# Minibinder design against a Pseudomonas aeruginosa AraC family transcriptional regulator

Target sequence: ALAQGPHLTLLRALFDELASAPAHAASLPMPRDARALKVAEALLAQPALDWSIEAWGREVGASGRTLARLFTEQTGLGFSRWRTQARLFEARRRLAEGRSVTEVAHALGYASDSAFIAMYRRVCGQSPGRALRGLE

Starting binder, 82 residues: MRRRSSRRIARLIEELFRLARRERPDPEGVLREFAEAMRRARRDPERRDRLIDVFYLIFRYLGGYRGESYREFRDYMLERVR

Backbone model:
């Protein structure tokens, strides 16, 4: 019962922040084209998948060039950047849920903790360890 | 380059998952908050799209929705939040 108040307070704050954000800020925008959407859904379900955009194209019936254009036009992010952001969302979620850096690196398909930490630091500007301290 | 709003939104989502680790939120309460936010944004299609996309990312992990695709999720949410 008491836990429900904090969840609802956080949700309200989140939605308020989205209201004040610039149009491109802060979300992982979903593409609208059915083929690009299938790719996005697959990557959210299995963020470690590392297929080329051409391989995704063969899977969904589009050229790699067409998929690249669809991601850029419909989400504002190139395919590779979109995938990195999806992986980052999953990393943050799993870390927030108490998974170790090693578990998260493995789940996202990184060859080592160091490779994951390097990616996380490059994209987020701080290590996963510092982000965990901010979560407590 | 990191944006201030993006960092704050990420932090809020992370805190929500941290709390959910200890006790899952009531799905009906989650849906009420989303519906209220959607009503406040009823004249702003870009804001409504952002709300749906963010909610798609988090709601699947907080419980309540069993749909298999984003389109089904979007249609379900739009019908529930009129």
């Amino acid at each position: 019962a008491l836990a429900q108040g904090p969840h609802l307070t956080l949700l309200r704050a989140l939605f308020d922040e989205l209201a004040s954000a610039p149009a491109h800020a802060a979300s992982l925008p979903m593409p609208r084209d059915a083929r690009a959407l299938k790719v996005a859904e697959a990557l959210l379900a299995q963020p470690a998948l590392d297929w080329s955009i051409e391989a995704w194209g063969r899977e969904v019936g589009a050229s790699g060039r067409t998929l690249a254009r669809l991601f850029t036009e419909q989400t504002g992010l190139g395919f590779s950047r979109w995938r990195t952001q999806a992986r980052l969302f999953e990393a943050r979620r799993r870390l927030a849920e108490g998974r170790s850096v090693t578990e998260v690196a493995h789940a996202l398909g990184y060859a080592s903790d160091s490779a994951f930490i390097a990616m996380y630091r490059r994209v987020c500007g701080q290590s996963p360890g510092r982000a965990l301290r901010g979560l407590e | 380059m990191r944006r201030r709003s993006s960092r704050r939104i990420a932090r809020l989502i992370e805190e929500l998952f941290r709390l959910a680790r200890r006790e899952r939120p009531d799905p009906e309460g989650v849906l009420r908050e989303f519906a209220e936010a959607m009503r406040r944004a009823r004249r702003d299609p870009e804001r409504r799209d952002r709300l749906i996309d963010v909610f798609y990312l988090i709601f699947r992990y907080l419980g309540g929705y069993r749909g298999e695709s984003y389109r089904e999720f979007r249609d379900y949410m739009l019908e529930r939040v009129r």

The target site was largely helical, including a stretch from Pro6 to Ala19, a loop running through Met30 and Arg32, and a patch around Phe89, Arg92 and Leu135. All structures and binding effects here were computed, not measured. Substitutions always refer to the binder, and the residues named as contact partners belong to the target.

## Contacts around the site

Trial 1 was A10L+E33T+Y61I. Binder Ala10 had touched Arg92, Glu33 had salt-bridged Arg12, and Tyr61 had hydrogen-bonded to Glu90. The substitutions left a weaker predicted binder. Thr33 lay against Leu11, Arg12 and Phe15, but the salt bridge and hydrogen bond were gone, and the new packing probably did not compensate.

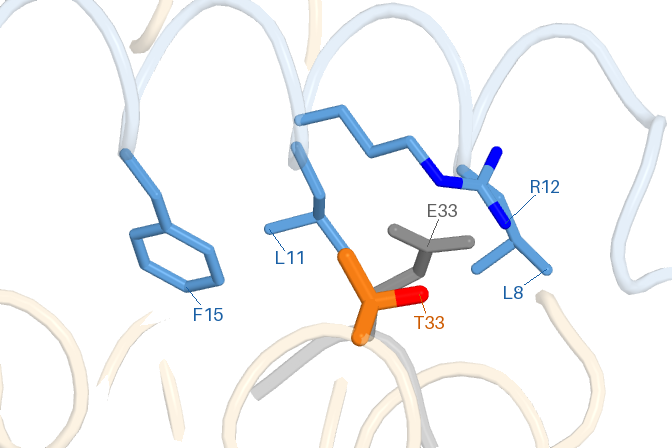
E33T near target Leu8, Leu11, Arg12 and Phe15, with the old side chain gray, the new one orange and target residues blue. Dashes in these pictures mark polar contacts in a single prediction; the text follows the consensus of the predictions, so the two can differ.

Trial 2, L19F+L57Q, changed binder Leu19, beside Pro6 and Hisutf7, and Leu57, against Leu28, Leu44 and Phe89. Predicted binding was worse than that of the working design, still the starting sequence. Phe19 kept the same partners, while Gln57 hydrogen-bonded to the Leu28 backbone and lost Leu44. An amide may suit this hydrophobic patch poorly.

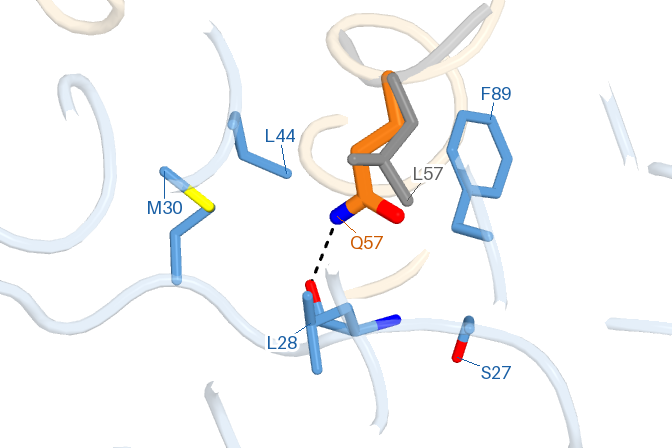
L57Q with target Leu28, Leu44 and Phe89.

Trial 3 was R21I+P25I. Binder Arg21 had hydrogen-bonded to the Glu97 backbone, and Pro25 had touched His7. Introducing the pair lowered predicted affinity. The isoleucines kept those neighbors, but the hydrogen bond vanished, as did one from the binder's loop to His7. Removing proline may have loosened that loop.

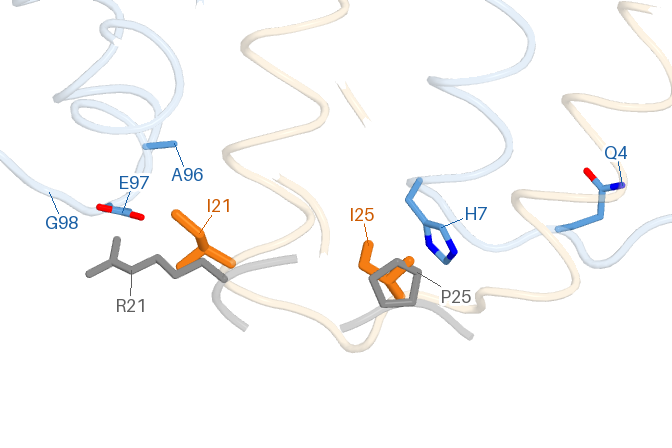
R21I+P25I with target His7 and Glu97.

Trial 4 was D53F+Y70F. Binder Asp53 had bonded to the Met30 backbone and salt-bridged Arg32, to which Tyr70 also hydrogen-bonded. The pair was expected to lower affinity sharply, and the binder could not be placed reliably. Lost polar groups or added bulk beside the target loop could have been responsible.

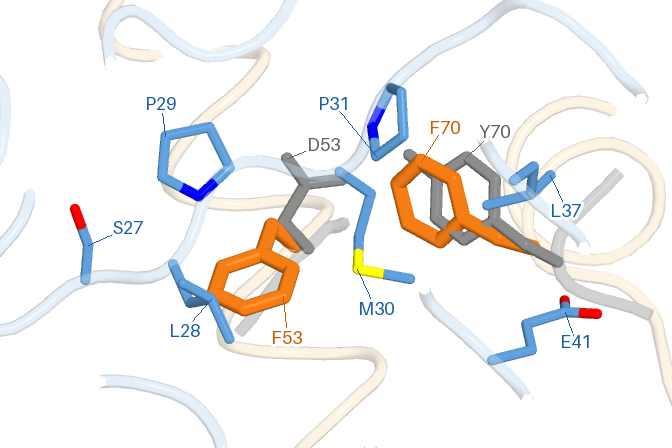
D53F+Y70F with target Pro29, Met30, Leu37 and Glu41.

## The faces of helices 1 and 3

Trial 5 was E14I+V54L+Y56L. Binder Glu14 had salt-bridged Arg92 and touched Leu135, Val54 had met Leu18 and Ser27, and Tyr56 had covered Met30 and Leu44. The result was a weaker predicted binder. Ile14 reached Ala96 and Ala131, Leu54 met Leu14 and Leu18, and Leu56 had no stable partner. Losing the tyrosine's packing was one possible cause.

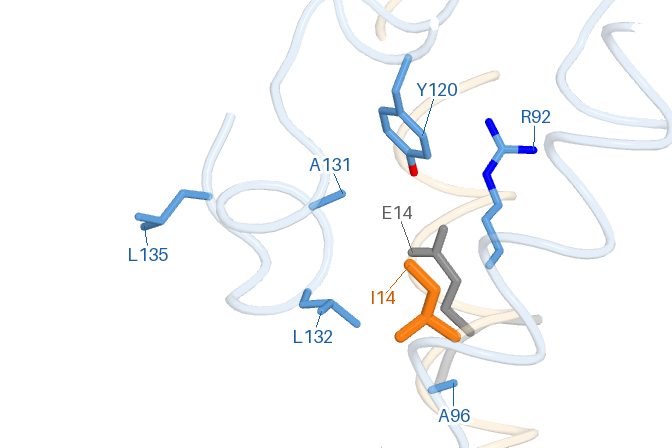
E14I with target Arg92, Ala96, Ala131 and Leu135.

Trial 6, E14M, replaced only binder Glu14, the partner of Arg92 and Leu135. Predicted binding was better than that of the working design, and Met14 was carried forward. It packed against Arg92, Leu132 and Leu135. A flexible hydrophobic chain apparently gained more among these leucines than the salt bridge had provided.

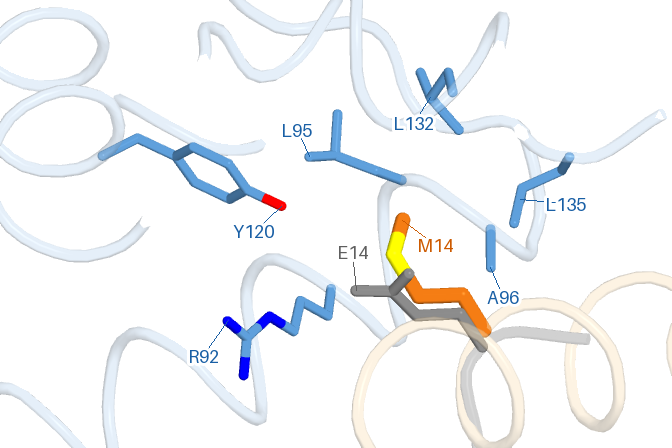
E14M with target Arg92, Leu132 and Leu135.

Trial 7 was L16I+R47K. Binder Leu16 had touched His7, Leu10 and Leu11, and Arg47 had hydrogen-bonded to the Ala19 backbone. Introducing them raised predicted affinity, and both were kept. Ile16 traded His7 for Leu14, while Lys47 rested on Ala19. The more hydrophobic setting of Ile16 may have helped, though neither substitution was tested alone.

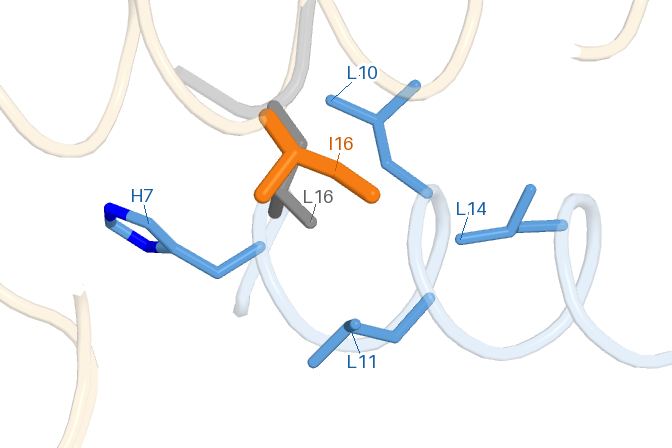
L16I with target His7, Leu10, Leu11 and Leu14.

Trial 8, K47V+R60M, changed binder Lys47, on Ala19, and Arg60, which grazed Leu44. The pair was expected to leave affinity about intact and was not adopted. Val47 still touched Ala19, and Met60 found no lasting contact. Neither positive charge seemed essential.

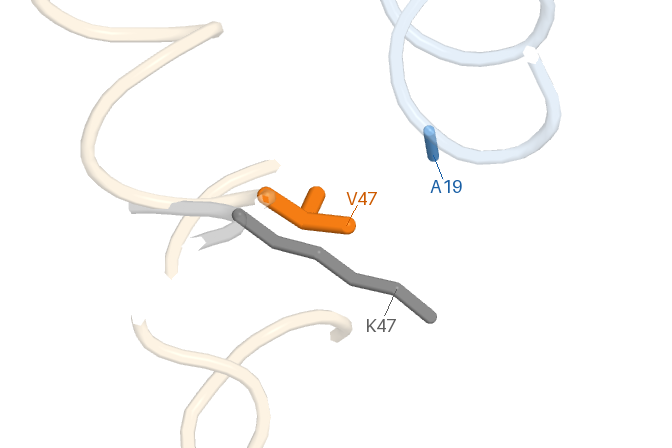
K47V with target Ala19.

Trial 9, L51A, shortened binder Leu51, which had packed against Phe15 and Leu18. It left a weaker predicted binder. Ala51 reached only Phe15, suggesting that leucine's length was needed to fill this hydrophobic space.

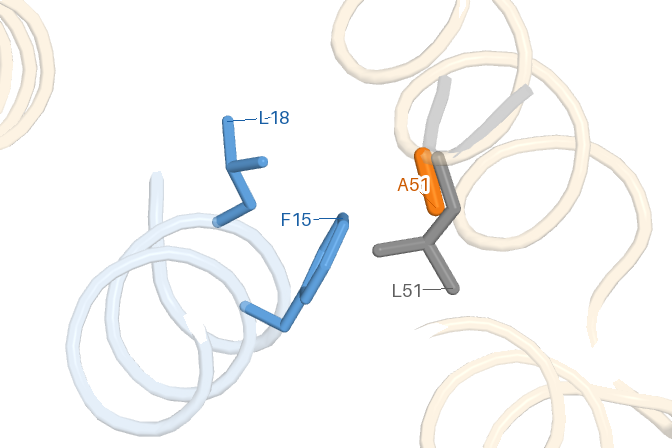
L51A with target Phe15 and Leu18.

## Helix 1 and accompanying positions

Trial 10 was E15L+V30S+S69T. Binder Glu15 had lain against Leu10 and Leu135, Val30 had touched Leu11, and Ser69 had brushed Glu41. Predicted binding surpassed that of the working design, and all three were carried forward. Leu15 kept both partners, while Ser30 and Thr69 made only slight contact. Replacing a carboxylate between two leucines plausibly helped, although that change was not isolated.

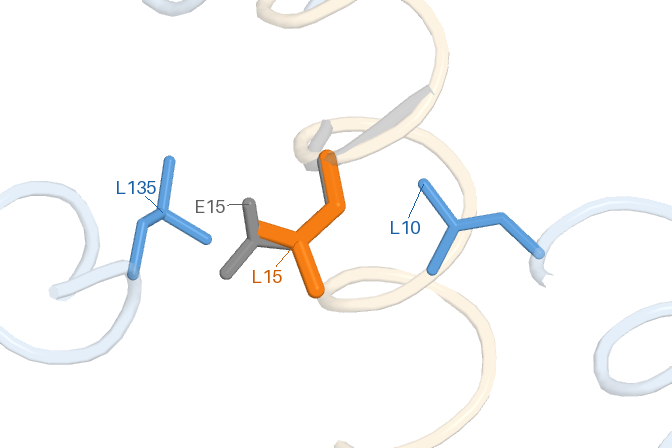
E15L with target Leu10 and Leu135.

Trial 11 was L19E+R71L. Binder Leu19 had touched Pro6 and His7, and Arg71 had hydrogen-bonded to the Arg32 backbone. Introducing them kept predicted affinity about level, so the working design stood. Glu19 added Leu10 to its partners, and Leu71 met Leu37. New packing may have offset the lost bond.

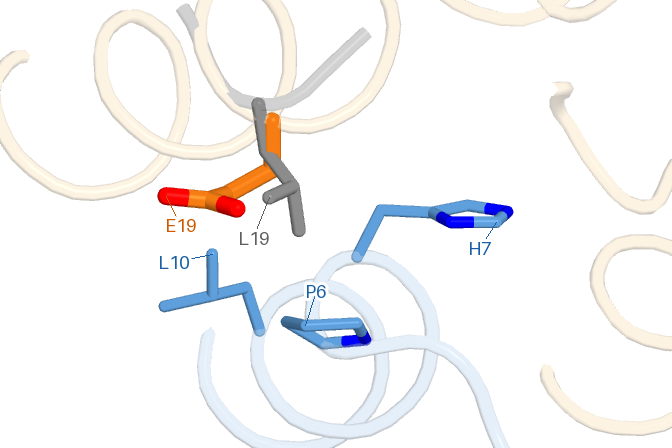
L19E with target Pro6, His7 and Leu10.

Trial 12, S6A+D53N, changed binder Ser6, which skimmed Ala25 and Ala26, and Asp53, which bonded to Met30 and Arg32. Affinity was expected to stay about the same, and neither was kept. Ala6 remained marginal, while Asn53 lost the salt bridge but hydrogen-bonded to the Leu28 backbone. Lost charge alone therefore seemed unlikely to explain trial 4.

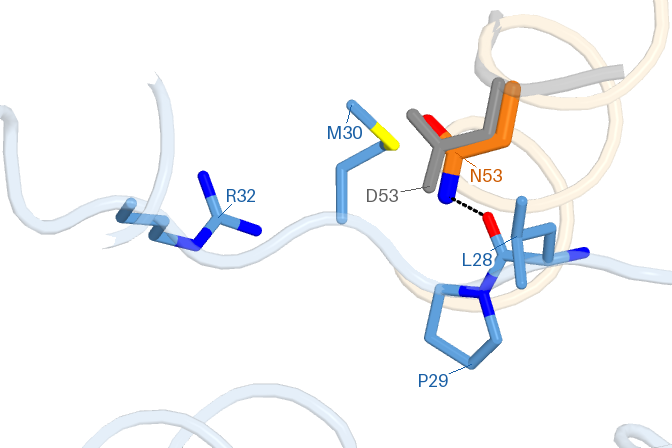
D53N with target Leu28, Pro29, Met30 and Arg32.

Trial 13 was F17H+F55L. Binder Phe17 had packed against Phe89 and Arg93, and Phe55 against Phe15. The pair left a much weaker predicted binder. His17 lost Phe89, Leu55 still touched Phe15, and binder Arg40 lost its salt bridge to Asp16. Large nonpolar rings probably fitted better at one or both positions.

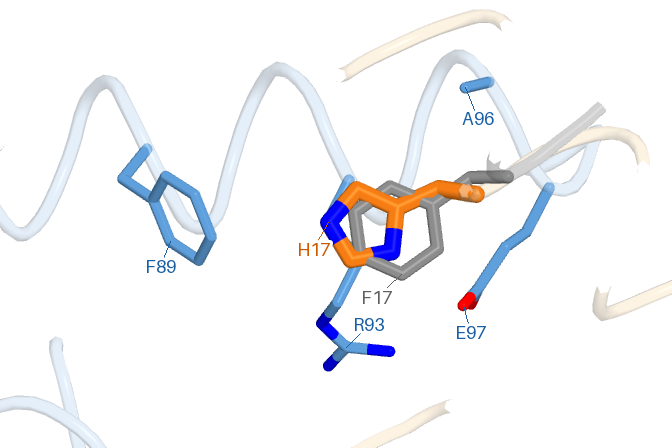
F17H with target Phe89 and Arg93.

Trial 14, L19F+R21K, changed binder Leu19, beside Pro6 and His7, and Arg21, bonded to the Glu97 backbone. Predicted binding was on par with the working design, which was retained. Phe19 met Pro6 and Leu10, and Lys21 touched Glu97 without the hydrogen bond. This tolerance pointed to L57Q as the likelier cause in trial 2, and suggested that losing Arg21's bond did not alone explain trial 3.

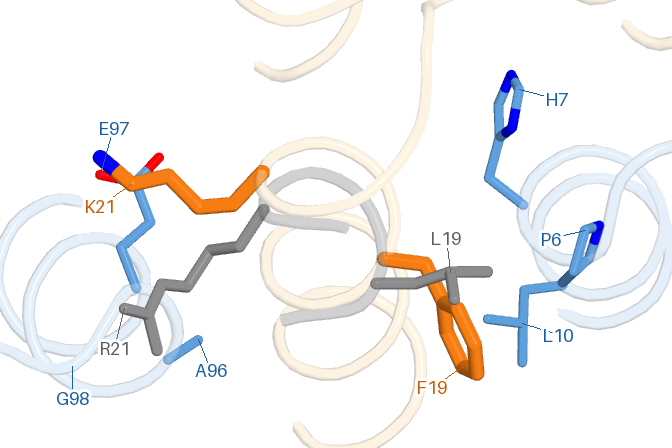
L19F+R21K with target Pro6, His7, Leu10 and Glu97.

## The amino terminus and the helical interface

Trial 15 was R2Q+F34V+R60E. Binder Arg2 had touched Pro22, Phe34 had packed against Phe15, and Arg60 had grazed Leu44. Introducing them greatly lowered predicted affinity, and no dependable binding arrangement emerged. Valine may have left a gap at Phe15, or Glu60 may have repelled target Glu41.

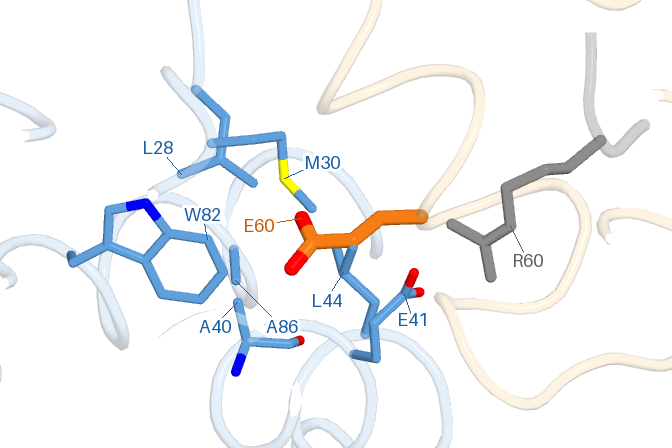
R60E laid onto the earlier design's pose, with target Met30, Glu41 and Leu44.

Trial 16 was R2A+I16V+D53N. Binder Arg2 had touched Pro22, Ile16 had met Leu10, Leu11 and Leu14, and Asp53 had engaged Met30 and Arg32. The set was expected to leave affinity roughly intact and was not adopted. Ala2 made only faint contact, Val16 lost Leu14, and Asn53 again bonded to the Leu28 backbone. Reaching Leu14 thus seemed dispensable, leaving the gain in trial 7 poorly explained by contacts.

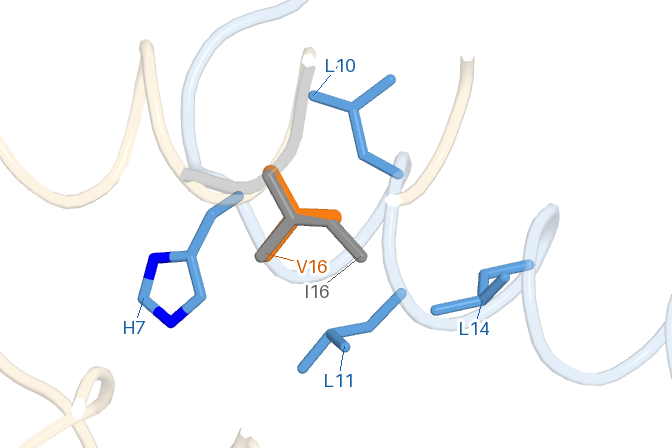
I16V with target Leu10, Leu11 and Leu14.

Trial 17 was R50L+F55I. Binder Arg50 had hydrogen-bonded to the Leu18 and Ala21 backbones, and Phe55 had packed against Phe15. The pair left a far weaker predicted binder whose position was uncertain. Leucine's side chain cannot donate hydrogen bonds, and Phe55 had also been replaced in trial 13, so either loss could have mattered.

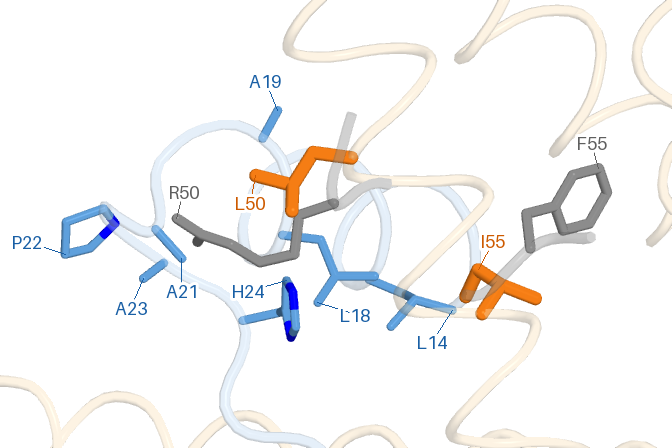
R50L+F55I with target Leu18, Ala19 and Ala21.

Trial 18, R2A+M14E, changed binder Arg2, on Pro22, and Met14, then against Arg92, Ala96 and Leu135. Predicted binding was worse than that of the working design. Ala2 hardly met the target, and Glu14 regained the Arg92 salt bridge but lost Ala96. Since R2A had been tolerated in trial 16, the reversal at position 14 was the likely cause, consistent with trial 6.

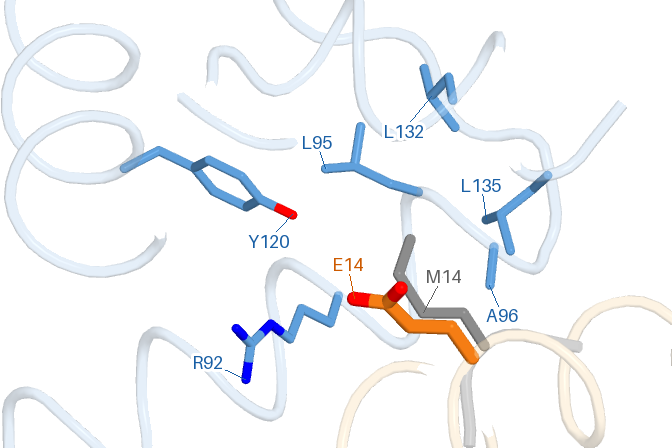
M14E with target Arg92, Ala96 and Leu135.

## The resulting interface

The best design came from trial 10 and carried E14M+E15L+L16I+V30S+R47K+S69T. It was predicted to bind far better than the start, with a confidently modelled interface.

Its sequence: MRRRSSRRIARLIMLIFRLARRERPDPEGSLREFAEAMRRARRDPEKRDRLIDVFYLIFRYLGGYRGETYREFRDYMLERVR

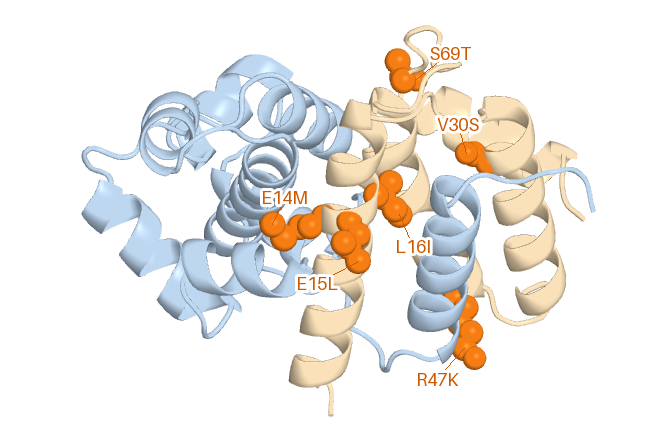
The whole final complex, with the target pale blue, the binder pale orange and side chains that differ from the start as orange spheres.

The predictions favored hydrophobic coverage of the target. The clearest evidence supported methionine over glutamate at binder position 14, beside target Arg92 and Leu135, and leucine over alanine at 51, against Phe15 and Leu18. Grouped substitutions suggested keeping leucine at 15 and 57, a branched aliphatic residue at 16, phenylalanine at 17 for target Phe89, and phenylalanines at 34 and 55 for target Phe15.

Among polar binder residues, the predictions favored retaining Arg50, aspartate or asparagine at 53, and Tyr70, all near the target loop, and more tentatively Glu33 and Tyr61. Binder positions 2, 6, 19 and 47 tolerated change. The changes to avoid, on these predictions, were shrinking the hydrophobic side chains around target Phe15, putting polar groups against Phe89, and stripping hydrogen-bonding groups from beside the loop.